Interviewer: What is the target?

Designer: It is a mobilization protein from Chroococcidiopsis, or possibly one domain of it. The site is a mostly helical surface, with nonpolar side chains lying among charged ones.

Interviewer: Here is the target sequence: MKIEKQKKNNRVTVRFNDRDYTEVKKKAKKSNTTVAEYIERSALRRELPTPPTINQVLVYQNLGKARELTFTIRNTCKLYGDRTVPTTEIMSLLEAMENHIQAAGMEAYGLGKIRTNIETATKNKEEVA

And here is the starting design, a 63-residue minibinder: SDDAKEQFKEIKKEAKEIIKLLAKNPEIEKAFKKVRKEKGISEEDPDKDLDILFEVAKYLLNN

Here is the predicted structure of the unmutated complex.
């Protein structure tokens, strides 16, 4: 008993204007496929951008603030050269950077694990702000 | 592609530069060596650069 396992049971109608249809026909011909097959393959290979969710925005914003803190720390160290860096100020900036990275990791929970290493490093203290 | 992953990669690159700049101070370099030994964090593991920065910051702020 041998049964075909993958049938194309779904139908979708799409419409093109004349110019666009001519272009699709050219592309299918270059690829040596039917127009229908070309459309099917192209749709399966292409991912359209989706609008960011609020969690994705918060992930991006928190990482952006952490990145700004890296620049602030680096520039402060360079300004003082090799002498008396303001140690307490720099270490407080590092603590703020950790909080932003931890917040980004928490917001990314619904997006999958974006940064396993950072989340592991910051989870030994489970402080919620 | 995921912009968050790329931004985090850049933060990790900056962490290594920040470590180098901070280690110019002998007392901070001593703190790095002590914390790396205590936590078992190698200098040759760039994925741990942020970890060591944060642990050293906690260490120095408690003193």
């Amino acid at each position: 008993m041998k049964i075909e396992k993958q049938k194309k049971n779904n139908r979708v109608t799409v419409r093109f204007n004349d110019r666009d249809y001519t272009e699709v026909k050219k592309k299918a011909k270059k690829s040596n496929t039917t127009v229908a097959e070309y459309i099917e393959r192209s749709a399966l290979r292409r991912e359209l951008p989706t609008p960011p969710t609020i969690n994705q925005v918060l992930v991006y914003q928190n990482l952006g603030k952490a990145r700004e803190l890296t620049f602030t720390i680096r520039n402060t160290c360079k300004l003082y050269g090799d002498r008396t860096v303001p140690t307490t100020e720099i270490m407080s900036l590092l603590e703020a950077m950790e909080n932003h990275i931890q917040a980004a990791g928490m917001e990314a929970y619904g997006l999958g694990k974006i940064r396993t290493n950072i989340e592991t490093a910051t989870k030994n203290k489970e402080e919620v702000a | 592609s995921d912009d968050a992953k790329e931004q985090f990669k850049e933060i990790k690159k900056e962490a290594k530069e920040i470590i180098k700049l901070l280690a110019k101070n002998p007392e901070i370099e001593k703190a790095f060596k002590k914390v790396r030994k205590e936590k078992g964090i190698s200098e040759e593991d760039p994925d741990k650069d942020l970890d060591i920065l944060f642990e050293v910051a906690k260490y120095l702020l408690n003193n």

How do they fit together?

Designer: The binder's first helix runs along the target from Tyr60 and Leu63, past Thr70 and Arg74, to Cys77. Its third helix lies against the target's Met91, Leu94, Met97, Glu98 and Ile101. All the structures and effects described here are computed predictions, assessed where the two proteins meet, and none is measured.

Interviewer: What does K58R do to the starting design?

Designer: The modelled interface improves, and this mutant becomes the running best. Lys58, in the third helix, forms a salt bridge with the target's Glu98, and arginine keeps it. Its broad guanidinium group may meet the carboxylate more comfortably. Elsewhere, the binder's Ile28 settles against the target's Thr87, and Ala4 takes over from Gln7 in touching the target's Tyr60.

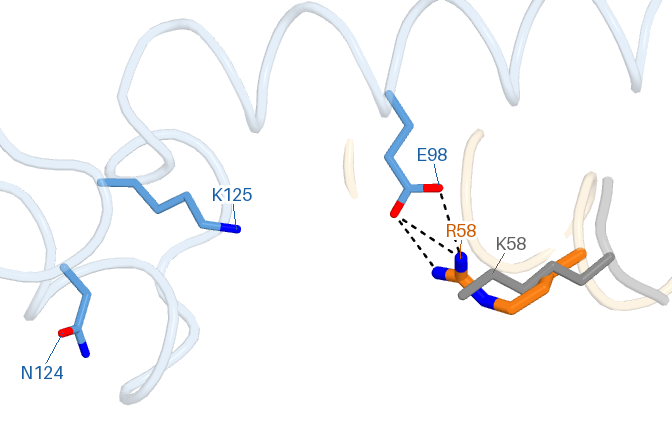
K58R near the target's Glu98, with the old side chain in gray, the new one in orange and target residues in blue. The close-ups each come from a single predicted structure, whose polar contacts are dashed; the text follows the consensus of the predictions, so the two can differ.

Interviewer: What about adding A4P/D51L?

Designer: Predicted affinity rises, so both swaps join Arg58 in the running best. Near the start of the first helix, where proline is usually tolerated, Pro4 rests on the target's Val59, whereas alanine touches Tyr60. The binder's Asp2 and Gln7 now reach Tyr60, Asp2 with a hydrogen bond. Position 51, in the third helix, has no consistent target contact with either side chain. The swaps come together, so neither can take the credit.

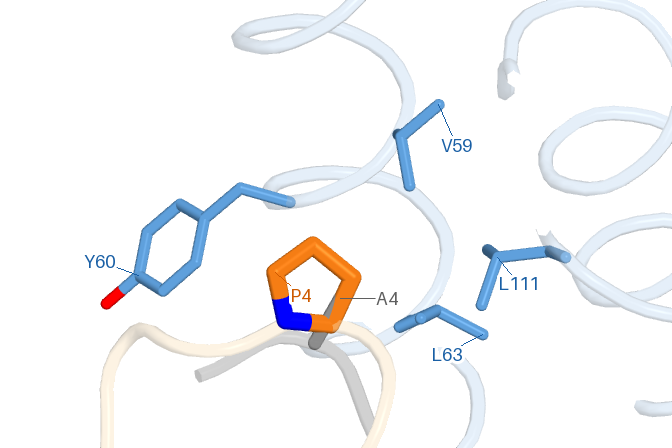
A4P beside the target's Val59, Tyr60 and Leu63.

Interviewer: And Q7E, in the first helix?

Designer: Computed binding stays about level, and the running best is unchanged. Gln7 lies against the target's Tyr60 and Leu63. Glutamate keeps Leu63 and makes a salt bridge to Arg67, but it leaves Tyr60, as does the binder's Asp2, while Pro4 picks it up. The gains and losses appear to cancel.

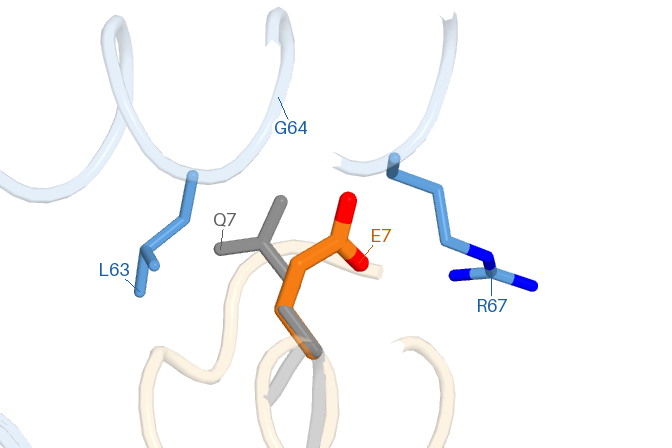
Q7E with the target's Leu63, Gly64 and Arg67.

Interviewer: How does K5Q/I11N fare?

Designer: Predicted affinity falls sharply, and the binder can no longer be placed with confidence. In the running best, Lys5 has no regular contact with the target, while Ile11 nestles against its Leu63, Ala66 and Arg67. A small polar amide seems a poor substitute in that largely nonpolar spot, though the two swaps are not separated here.

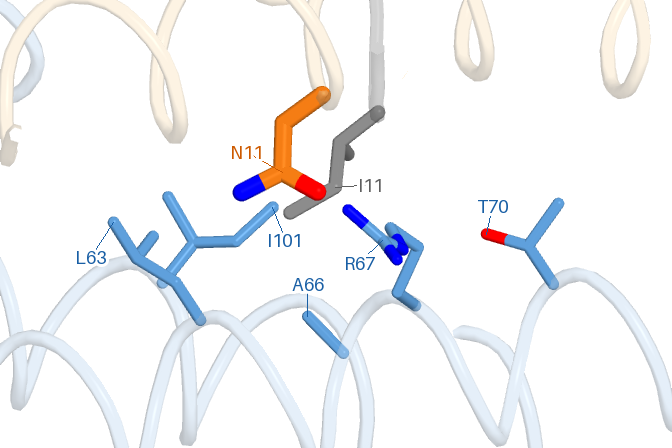
I11N among the target's Leu63, Ala66, Arg67, Thr70 and Ile101.

Interviewer: What happens with K5R/I11M/I28L/L60D?

Designer: The modelled interface deteriorates, so these swaps are left behind. Arg5 only grazes the target's Leu111. Met11 keeps Ala66 and Arg67 and reaches Thr70 and Ile101, but gives up Leu63. Leu28, in the second helix, adds Ile90 to the Thr87 and Met91 that isoleucine touches. In the third helix, replacing Leu60 with a short, charged aspartate removes a contact with the target's Met91. The lost nonpolar packing could be the cost, but no single swap can be blamed.

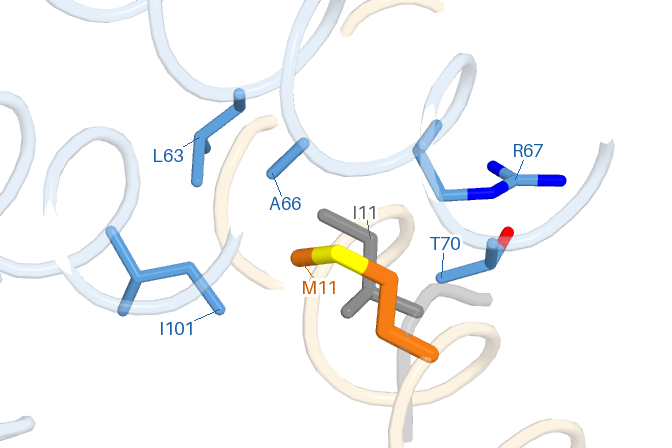
I11M with the target's Leu63, Ala66, Arg67, Thr70 and Ile101.

Interviewer: What about I11R alone?

Designer: Computed binding goes down steeply, with no reliable placement of the binder. This time position 11 is the only change. Arginine would bring a long, positive side chain to where isoleucine meets the target's Leu63, Ala66 and Arg67, itself positive. Taken with the asparagine and methionine mutants, this suggests that the spot prefers a compact hydrophobic residue.

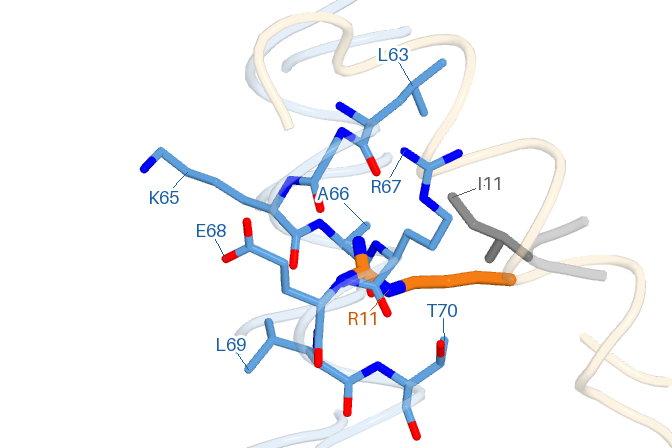
I11R along the target's helix from Leu63 to Thr70.

Interviewer: And D2N/L21M/I41T/F54A?

Designer: Predicted affinity falls a long way, and the binder's position is again uncertain. In the running best, Asp2 hydrogen-bonds to the target's Tyr60, Leu21 leans on its Arg74 and Cys77, and Ile41 sits in a loop without lasting target contact. Phe54, in the third helix, covers the target's Met97, Glu98 and Ile101. Cutting that ring back to a methyl group probably leaves a hollow, although the other swaps may contribute.

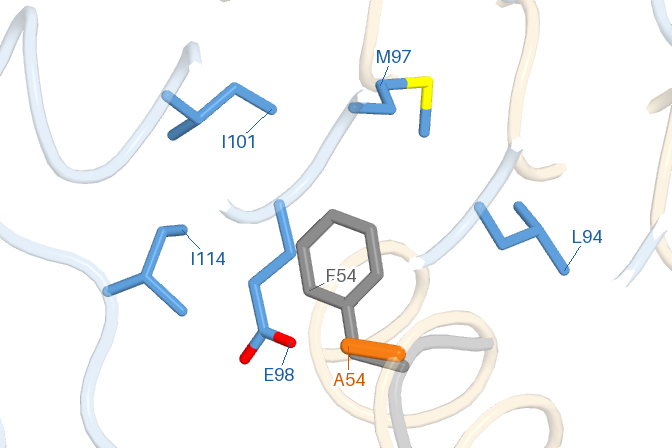
F54A facing the target's Leu94, Met97, Glu98 and Ile101.

Interviewer: What does I28N/F54Y do?

Designer: The modelled interface deteriorates badly, and no trustworthy arrangement emerges. Both swaps add polarity at packed positions. Asparagine replaces the isoleucine that lies on the target's Thr87 and Met91, and tyrosine adds a hydroxyl to the ring beside Met97 and Ile101. Either could be disruptive, so this does not settle whether tyrosine alone is tolerated.

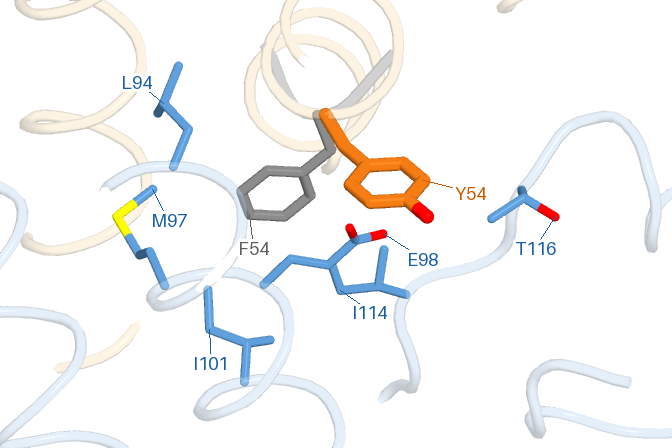
F54Y near the target's Leu94, Met97, Glu98 and Ile101.

Interviewer: How about E55D, in the third helix?

Designer: Computed binding goes down by a large margin. Neither glutamate nor aspartate holds a contact with the target. Elsewhere, Asp2 loses its hydrogen bond to the target's Tyr60 and Ile28 leaves Thr87, while Leu61 gains Thr88. These small changes do not explain the size of the drop. Aspartate is a poorer helix former, so it may unsettle the helix carrying Phe54, but that is conjecture.

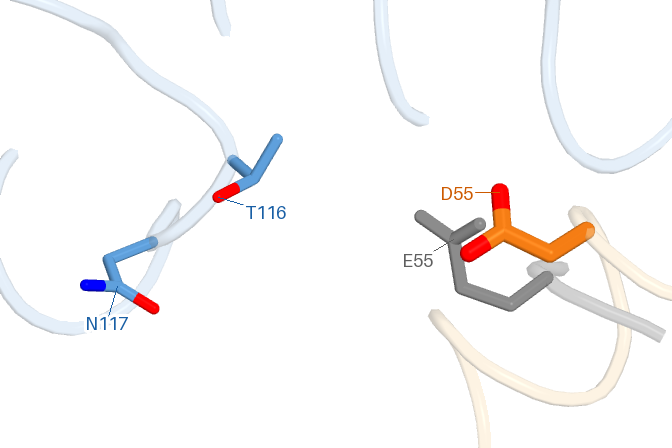
E55D with the target's Thr116 and Asn117.

Interviewer: And F54K by itself?

Designer: Predicted affinity falls heavily. Of the ring's three partners on the target, lysine keeps only Glu98, losing Met97 and Ile101, and the binder shifts on the surface. An opposite charge nearby apparently cannot make up for the lost hydrophobic cover. With no other swap involved, this is direct evidence that the predictions depend on Phe54.

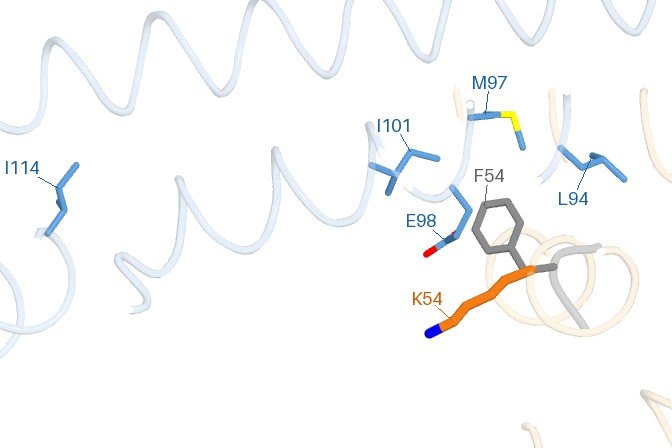
F54K beside the target's Leu94, Met97, Glu98 and Ile101.

Interviewer: What comes of E14F/E55S?

Designer: The modelled interface deteriorates greatly. Glu14, in the first helix, lies on the target's Thr70 and Phe71 and forms a salt bridge with Arg74. Phenylalanine cannot make that bridge, and instead touches Thr70, Ile73 and Met97 as the binder moves. Ser55 stays clear of the target. The lost charge pair may matter, but position 55 has already proved sensitive on its own, so the cause is ambiguous.

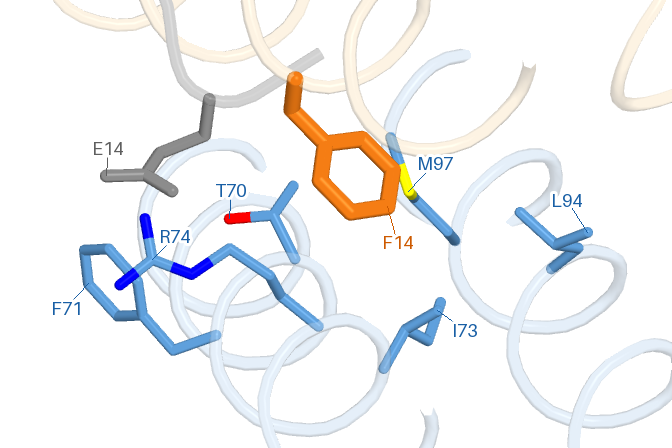
E14F among the target's Thr70, Phe71, Ile73, Arg74 and Met97.

Interviewer: What about D2Y/R58H?

Designer: Computed binding hardly moves, and the running best stands. Tyr2, in the loop before the first helix, gives up the target's Tyr60 and touches Pro52. His58 replaces the salt bridge to the target's Glu98 with a hydrogen bond and packing. Unless the two effects offset each other, Asp2 seems dispensable and Glu98 accepts more than one kind of polar partner.

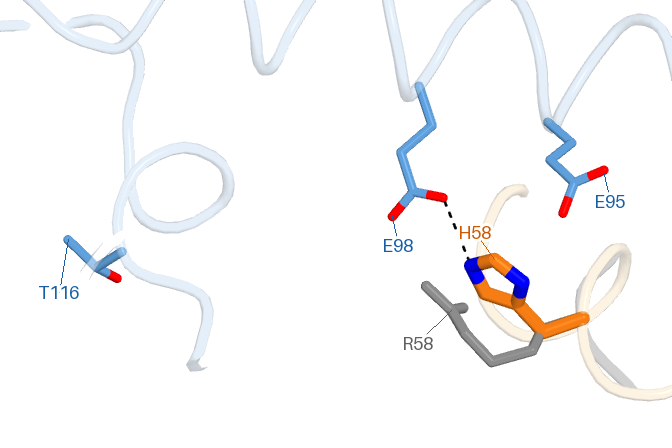
R58H with the target's Glu95, Glu98 and Thr116.

Interviewer: How does F8K turn out?

Designer: Predicted affinity falls sharply. In the running best, Phe8 reaches from the first helix to the target's Ile101 and Ile114, whereas lysine merely brushes Leu111. The binder's Asp2 and Gln7 also come off the target's Tyr60, though Pro4 gains it. As at position 54, a charged chain seems unable to replace a ring on hydrophobic surface.

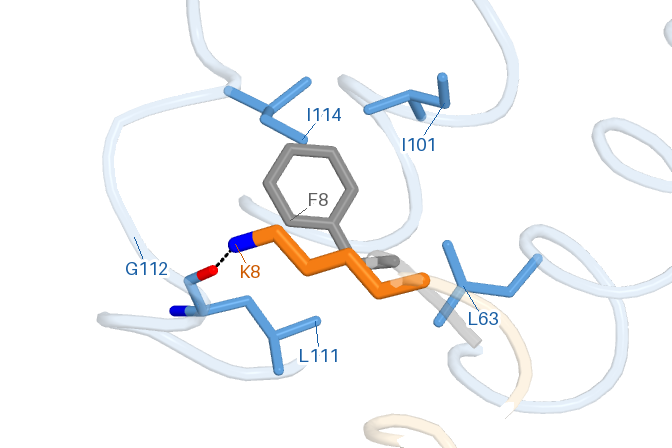
F8K near the target's Ile101, Leu111 and Ile114.

Interviewer: And L60M?

Designer: The modelled interface is essentially unchanged, so leucine stays. Methionine keeps the contact with the target's Met91 and adds Thr87, while the binder's Asp2 loses its hydrogen bond to Tyr60. Either hydrophobic side chain appears to serve, whereas aspartate loses contact altogether.

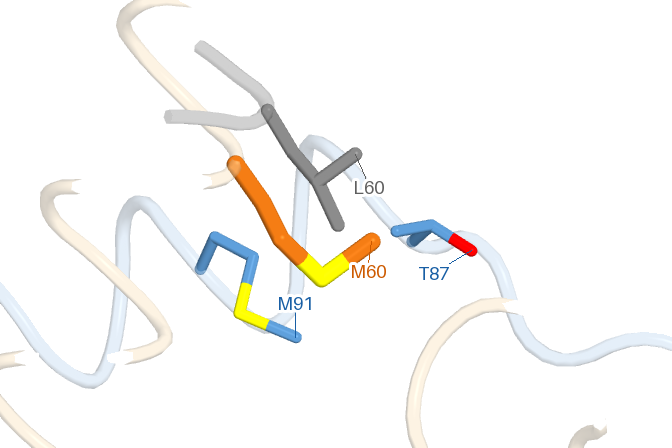
L60M against the target's Thr87 and Met91.

Interviewer: What does P4A/K5E/E14I/F54K do?

Designer: Computed binding goes down a great deal. Ala4 touches the target's Tyr60 in place of Val59, and Glu5 finds no steady partner. Ile14 lies on Thr70, Phe71 and Arg74 without a salt bridge, and Lys54 again retains only Glu98. The binder shifts, and its Glu17 forms new salt bridges to the target's Arg74 and Lys78. F54K alone already causes a large drop, so little can be concluded about the other swaps.

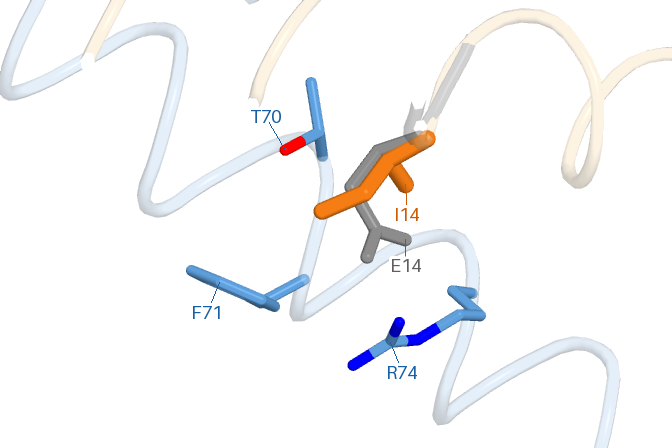
E14I with the target's Thr70, Phe71 and Arg74.

Interviewer: What about K5F/Q7M/K12Q/N25E?

Designer: Predicted affinity rises, and all four swaps enter the running best. Met7 keeps the target's Leu63 and trades Tyr60 for Arg67, whose aliphatic stem may suit a nonpolar neighbour. In the loop after the first helix, Asn25 only skims the target, but the longer Glu25 sits against Thr84 and Val85 and hydrogen-bonds to the Val85 backbone. Phe5 lightly touches the target's Tyr109, and position 12 remains without a contact. These gains may outweigh Asp2 leaving Tyr60 and Leu22 leaving Cys77, but no swap is isolated.

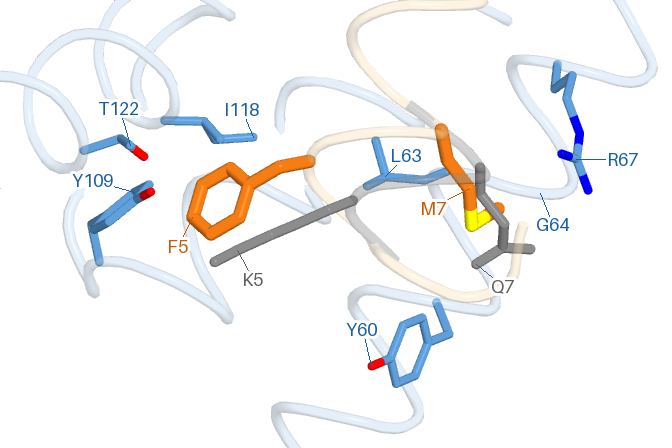
Q7M and K5F with the target's Tyr60, Leu63, Arg67 and Tyr109.

Interviewer: Which design is best overall?

Designer: That last mutant, carrying A4P/K5F/Q7M/K12Q/N25E/D51L/K58R. Its interface is confidently modelled, and its predicted affinity is far above that of the starting design. Its sequence is: SDDPFEMFKEIQKEAKEIIKLLAKEPEIEKAFKKVRKEKGISEEDPDKDLLILFEVARYLLNN

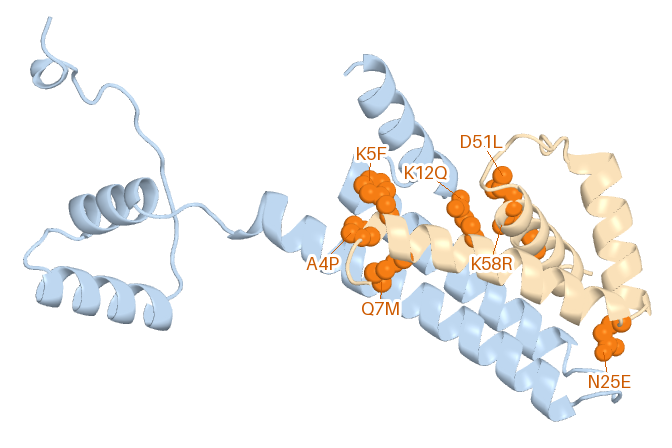
The final complex, with the target in pale blue, the binder in pale orange and side chains that differ from the start as orange spheres.

Interviewer: So what does this target want from a binder?

Designer: The predictions favor a hydrophobic centre, with the binder's Ile11 against the target's Leu63, Ala66 and Arg67, Phe8 on Ile101, and Phe54 across Leu94, Met97, Glu98 and Ile101. Nonpolar residues at binder positions 28, 57, 60 and 61 cover the target's Met91, with leucine or methionine serving at 60.

Around that centre, the best design pairs its Glu10 with the target's Arg67, Glu14 with Arg74, and Arg58 with Glu98, and its Glu25 reaches the Val85 backbone. Of these, only Arg58 is supported by a single swap. Binder positions 2 and 7 look more accommodating.

The predictions argue against charged side chains at positions 8, 11 and 54, and probably against small or polar ones too. They also favor leaving Glu55 in place, since even a residue with no steady target contact can matter.